Mutating a minibinder against a DUF952 domain protein

The binder covers a patch of helices, loops and a little strand on a DUF952 domain-containing protein from Gammaproteobacteria. The surface mixes leucines and aromatic rings with charged side chains and exposed backbone.

Target sequence: MSYLYRVVPKKDWIEALSRGRVPRCPADSRRDRVHMNELVDVELVANLWFSVEEEPVALEVDVSGLTECLRWEARAEEPYGIWPNLYVEGIPAERVVRVLQLKKDIGNAGTGGFMLGETFNG

Starting binder, 66 residues: NKFDEAVELIKTGNSRNFLRALVLIKKEIKKSGDREKTAREFLEYVKEKLGSADFVEEDLEDILEQ

The two are predicted to dock like this:
Amino acid sequence: MSYLYRVVPKKDWIEALSRGRVPRCPADSRRDRVHMNELVDVELVANLWFSVEEEPVALEVDVSGLTECLRWEARAEEPYGIWPNLYVEGIPAERVVRVLQLKKDIGNAGTGGFMLGETFNG
Amino acid sequence: NKFDEAVELIKTGNSRNFLRALVLIKKEIKKSGDREKTAREFLEYVKEKLGSADFVEEDLEDILEQ
């Protein structure tokens, strides 16, 4: 059982529910693939790229049926990390098994930022 | 140099540390009086220390668009 994660603005998840696929962000469109993350990186990604107004959510995606489209890739020039990339037009909405809530830690506007709810409380 | 911690994180070759480096650079850019200048200074420093900055250019462009 294999899960990978994609942080998206809530509006993109709502669009996915009507259209069947999560729309790509501009960076994914330029590279013609969908960048994914592991669970442990979700909070960093949310804090790096999202504002409270976007109401980001973390999509938990079952990728077990998509292994032929999944590649773990380094940056092209130097091996400064490897990341999972899914070579599809967009994450199929039917593969999203859970939508994880992200909440901003208002008490510490510095380093706290977005936090996953139940997963990080446990 | 204000970029040293970020460069040291990148050098570890660890994906999480790369994300942490981007968080640090975003903070430096946010605090600066000239966001584009600060991003360019970081790219120059990375190129000086690591031989190339191509691997991070797109991330900085995305940060600047915020």

At the outset, the binder's second helix lies along the target's V40, D41, L44, N47 and L48 and reaches W83. Its fourth helix faces the target's W49, R30, R31 and R75. All structures and binding outcomes here come from computation, not from measurement. Mutations are always in the binder, and each variant is built on the running best and compared with it.

Variant 1. R20Q replaces a second-helix arginine that rests against the target's L44. The mutation is predicted to be harmless but no help, and it is not kept. Glutamine touches L44 too, suggesting that this contact needs no positive charge. Elsewhere, the binder's D62 loses its salt bridge to the target's R30 at no apparent cost.

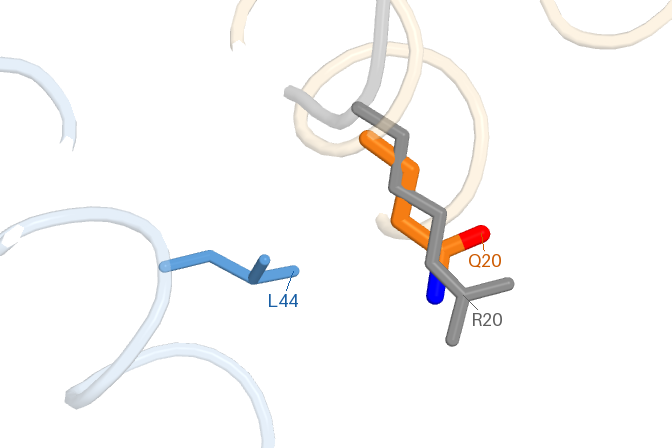
R20Q beside the target's L44, with the old side chain in gray, the new one in orange and target residues in blue. Each close-up shows one of several predicted models, with close polar atoms joined by dashes; the discussion ignores those that don't recur across predictions.

Variant 2. D62E lengthens a fourth-helix aspartate that pairs with the target's R30 and lies against W49. The modelled interface improves, and this becomes the running best. Glutamate keeps the W49 contact without the salt bridge, and the binder's L22 now reaches W49 as well. Better packing around the tryptophan may be the reason, along with glutamate's greater preference for helices.

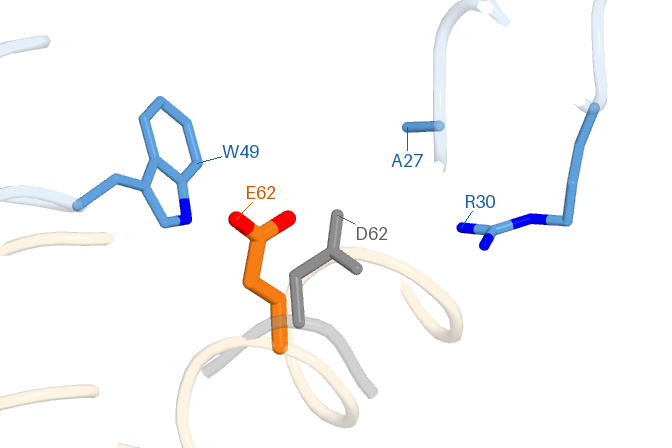
D62E with the target's A27, R30 and W49.

Variant 3. R20K puts lysine in place of the arginine lying against the target's L44. Predicted binding is essentially unchanged, so arginine stays. Lysine makes the same contact. Arginine, glutamine and lysine all have an aliphatic stem, which is probably all that L44 needs from this position.

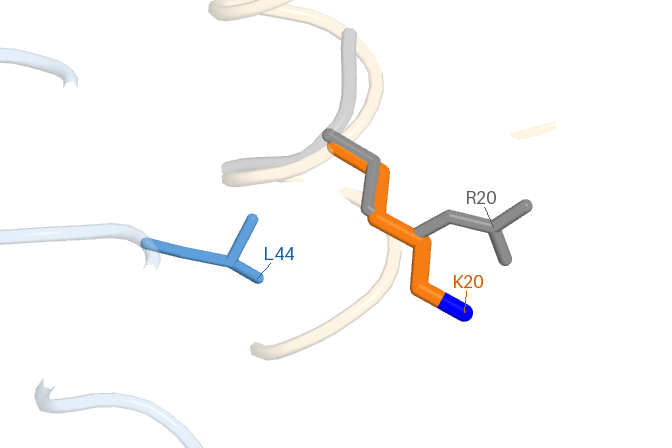
R20K next to the target's L44.

Variant 4. V23L enlarges a second-helix valine that touches the target's L48. This is predicted to boost binding and is carried forward. Leucine reaches N47 as well as L48, while the binder's F55 picks up the target's E78. The longer side chain likely fills the space between the two helices more completely.

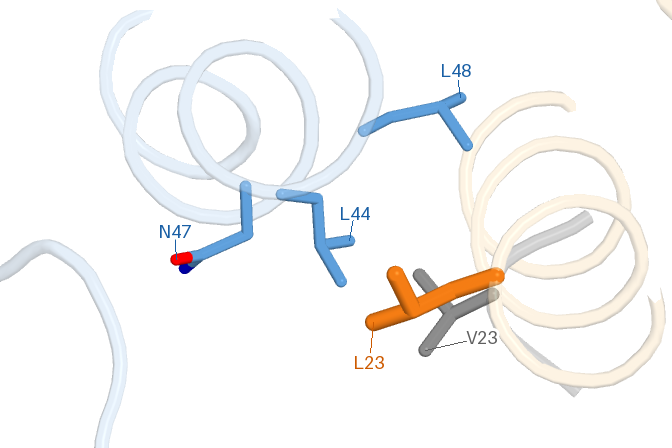
V23L facing the target's L44, N47 and L48.

Variant 5. L19K puts a charge into the second helix, where leucine nestles among the target's D41, L44, L48 and W83. The result is a predicted loss, and leucine is retained. Lysine touches L44, V45 and L48 but gives up D41 and W83, and the binder's S15 loses its hydrogen bond to the target's I82 backbone. This largely hydrophobic site probably accommodates a charge poorly, even with an aspartate nearby.

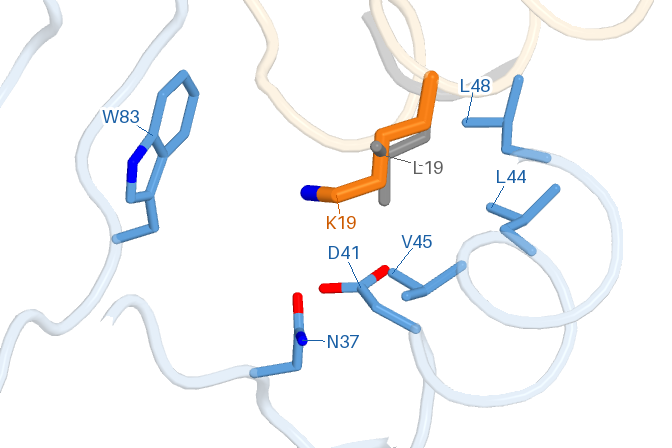
L19K among the target's N37, D41, L44, V45, L48 and W83.

Variant 6. G13L adds a side chain to the loop before the second helix, where glycine makes a backbone-to-backbone hydrogen bond with the target's G81. The modelled interface deteriorates, so the mutation is dropped. Leucine only grazes Y80 and G81, the hydrogen bond is gone, and the binder's F55 leaves the target's E78. Glycine's small size and conformational freedom may be what lets the backbones meet.

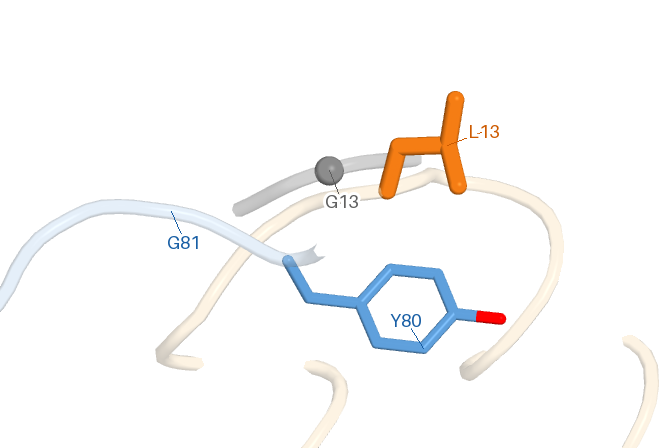
G13L near the target's Y80 and G81.

Variant 7. I10V shortens a first-helix isoleucine that touches the target's Y80 in the starting design but has no consistent partner in the running best. The prediction is neutral, and isoleucine remains. Valine does contact Y80, so this intermittent contact seems to be served about equally by either branched side chain.

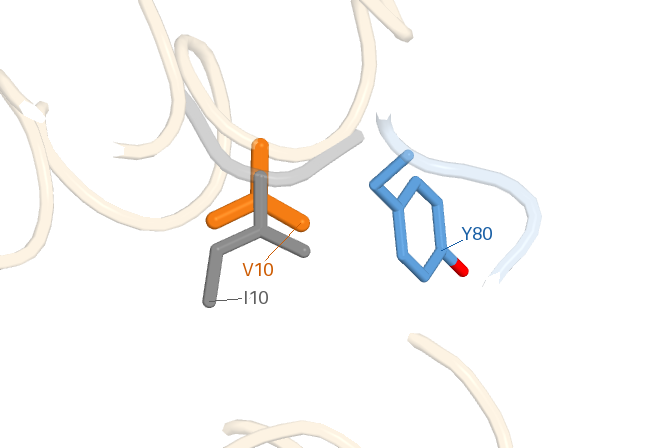
I10V beside the target's Y80.

Variant 8. K26R exchanges a second-helix lysine that hydrogen-bonds to the backbone of the target's N47 and L48. It is predicted to be harmful and is set aside. Arginine keeps those bonds and leans on L48, and the binder's F18 gains the target's R75. However, the binder's R16 loses its contact with V40 and its salt bridge to D41. The bulkier guanidinium may shift the helix, though the local contacts do not explain the loss.

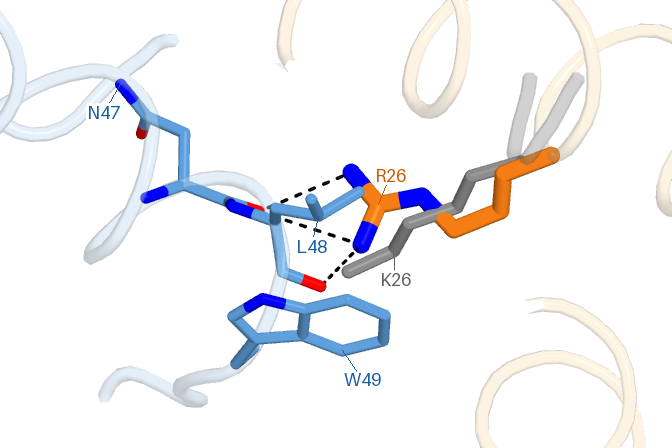
K26R with the target's N47, L48 and W49.

Variant 9. N14Y replaces a loop asparagine that only brushes the target's G81. A predicted gain follows, making this the running best. Tyrosine itself finds no lasting partner on the target. Elsewhere, the binder's F18 gains contact with the target's R75, and R16 loses its salt bridge to the target's D41. The effect may be indirect, through the loop's shape, but the contacts give no clear explanation.

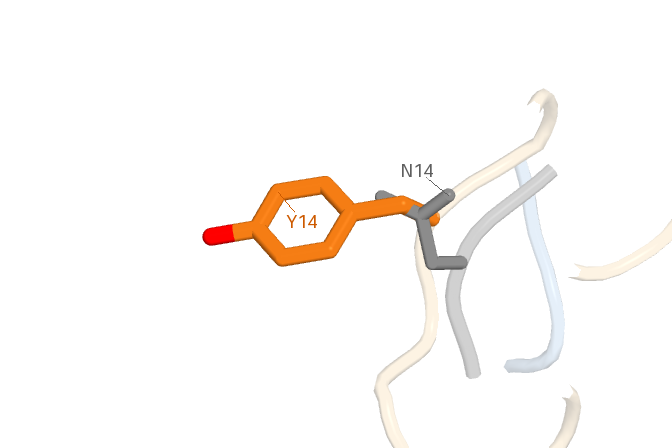
N14Y, with no target residue close enough to be drawn.

Variant 10. E62V places valine in the fourth helix, where glutamate lies against the target's W49. This is predicted to diminish binding sharply, and glutamate stays. Valine still touches W49, so a hydrophobic contact alone seems insufficient. It is short, less comfortable in a helix, and uncharged near the target's R30, and any of these could contribute.

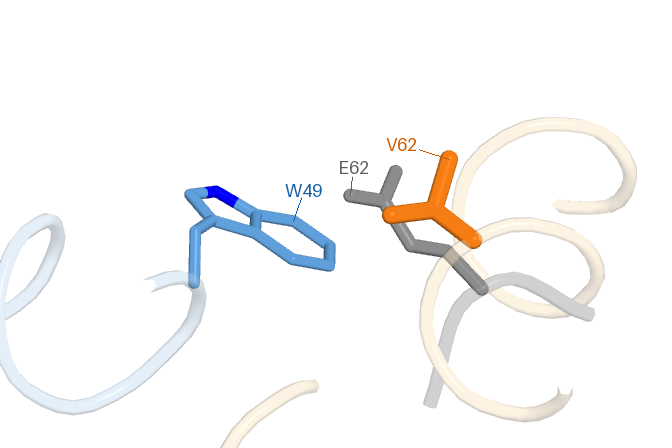
E62V against the target's W49.

Variant 11. D59S removes a fourth-helix carboxylate from a residue that forms a salt bridge with the target's R75 and touches W49. The predicted loss is large, and the variant is discarded. Serine keeps W49 but cannot make the salt bridge. The binder's F18 also leaves R75, while F55 gains the target's P79. Losing the charge pair is the likeliest cause.

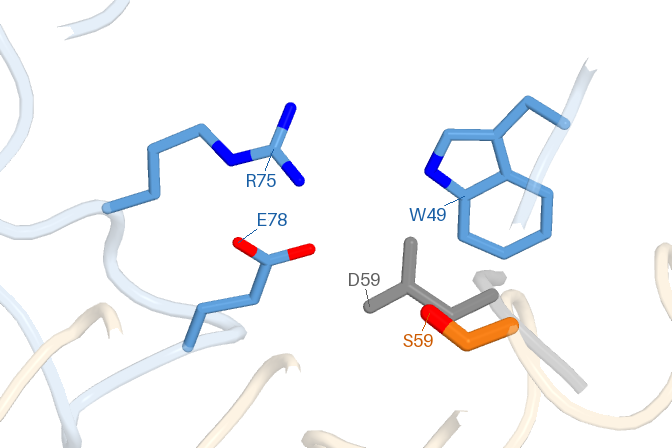
D59S with the target's W49, R75 and E78.

Variant 12. D59E lengthens the same aspartate, the partner of the target's R75 and W49, by a methylene. The modelled interface deteriorates, though less than with serine, and aspartate is retained. Glutamate preserves both the salt bridge and the W49 contact, yet the binder's F18 again loses R75. Charge seems to be only part of the requirement, with the shorter acid perhaps holding the arginine in a better position.

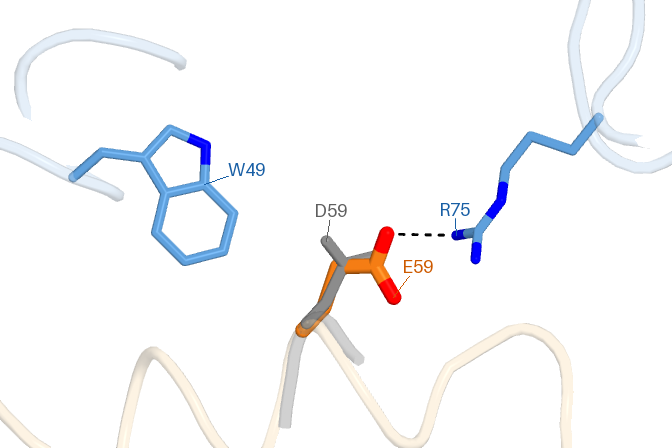
D59E with the target's W49 and R75.

Variant 13. L23V restores the original valine in the second helix, where leucine touches the target's N47 and L48. The reversal is predicted to be very harmful, so leucine stays. Valine reaches only L48. This agrees with variant 4 and supports the inference that the extra reach matters, now with Y14 also present in the binder.

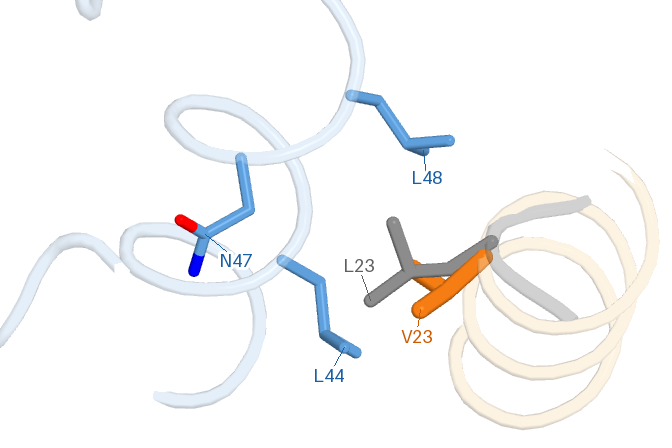
L23V facing the target's L44, N47 and L48.

Variant 14. S15K introduces a long, charged side chain early in the second helix, where serine hydrogen-bonds to the target's I82 backbone and touches W83. Predicted binding falls steeply, and the mutation is not kept. Lysine retains both interactions and adds a salt bridge to the target's E38, but its neighbors rearrange. The binder's F18 trades R75 and W83 for Y80, I10 loses Y80, and F55 gains P79. Making room for lysine probably costs more than the salt bridge returns.

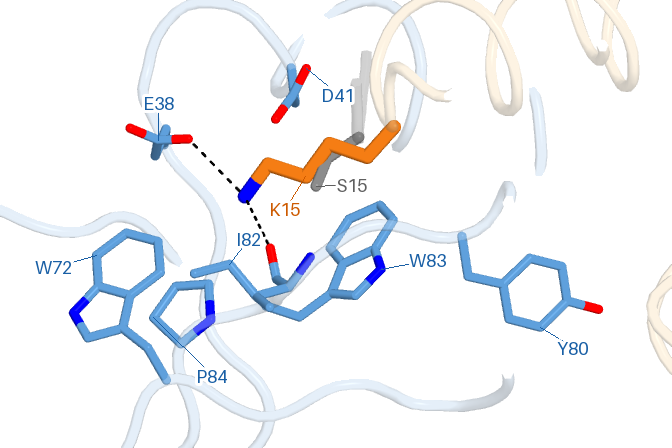
S15K among the target's E38, D41, W72, Y80, I82, W83 and P84.

Variant 15. R16H swaps a second-helix arginine that by now only skims the target's D41 and L44. The mutation is predicted to be helpful and joins the running best. Histidine settles against V40 and L44 and hydrogen-bonds to D41. A compact ring with polar nitrogens plausibly suits this mixed patch better than a long, flexible arginine.

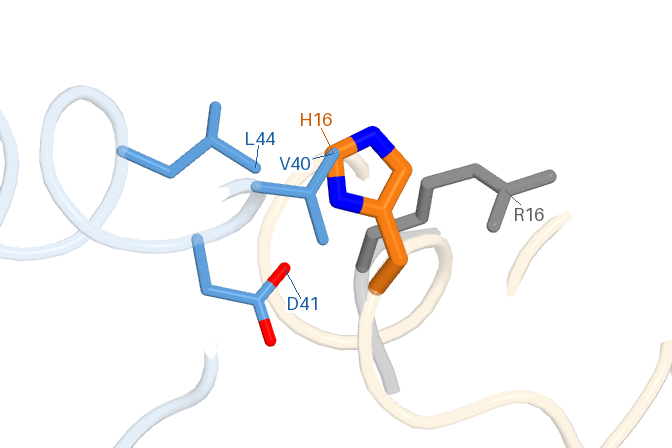
R16H with the target's V40, D41 and L44.

Variant 16. Q66E turns the binder's last residue, a glutamine hydrogen-bonded to the target's L48 backbone, into an acid. This brings a predicted loss, and glutamine remains. Glutamate holds no regular contact, probably because it cannot donate a hydrogen bond to a backbone carbonyl. The second helix also readjusts: L22 loses the target's W49, L23 gains L44, and S15 bonds to D41. The binder's H16 leaves L44 and bonds to D41 through its backbone instead of its side chain.

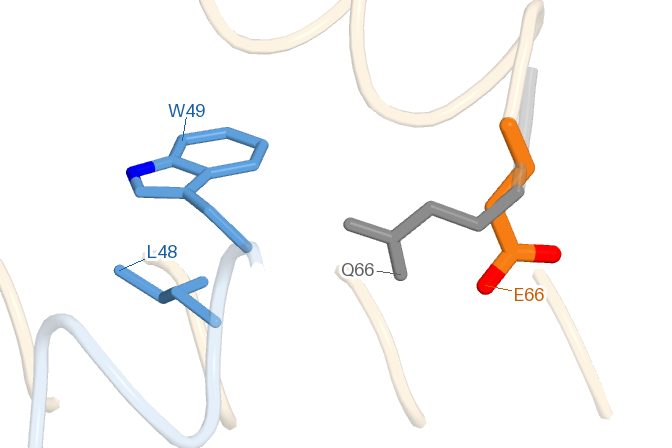
Q66E near the target's L48 and W49.

Variant 17. E62P substitutes proline for the fourth-helix glutamate next to the target's W49. It is predicted to diminish binding and is not adopted. Proline still touches W49, but it lacks both the charge and the amide hydrogen used in helical bonding. Either could matter, although the contacts do not explain why valine fares worse still.

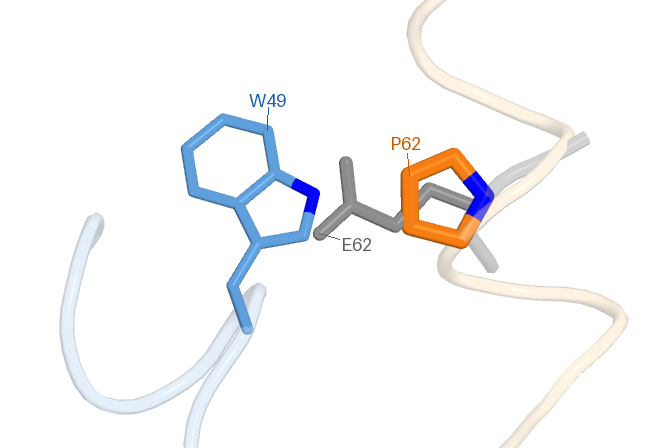
E62P against the target's W49.

The best design overall is variant 15, which carries N14Y, R16H, V23L and D62E. It is predicted to bind far better than the starting design, and its interface is modelled with confidence.

Final binder sequence: NKFDEAVELIKTGYSHNFLRALLLIKKEIKKSGDREKTAREFLEYVKEKLGSADFVEEDLEEILEQ

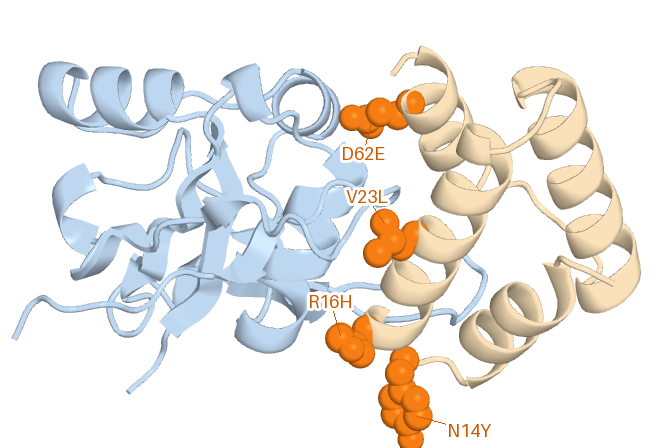
The final complex, with the target in pale blue, the binder in pale orange and the side chains that differ from the start as orange spheres.

The predictions favor a binder whose second helix presents leucines to the target's hydrophobic face. L19 sits among the target's L44, L48 and W83, and L23 spans N47 and L48. A lysine at 19 or a shorter valine at 23 is disfavored. At the edge, histidine at 16 suits the target's V40, D41 and L44, while positions 10 and 20 tolerate the substitutions tried. Tyrosine is favored at 14 without an evident contact.

On the fourth helix, the predictions favor acids of particular lengths beside the target's W49: aspartate at 59, paired with R75, and glutamate at 62, where valine and proline are best avoided. The binder's L22 and I63 also contact W49, and E58 pairs with R30 and R31, though these positions are untested.

The target's exposed backbone is best met, in these models, by glycine at 13 for G81, a small serine at 15 for I82, lysine at 26 for N47 and L48, and glutamine at 66 for L48. The predictions disfavor extra bulk at 13, 15 and 26, even when it brings a new salt bridge, and an acid in place of the hydrogen-bond donor at 66.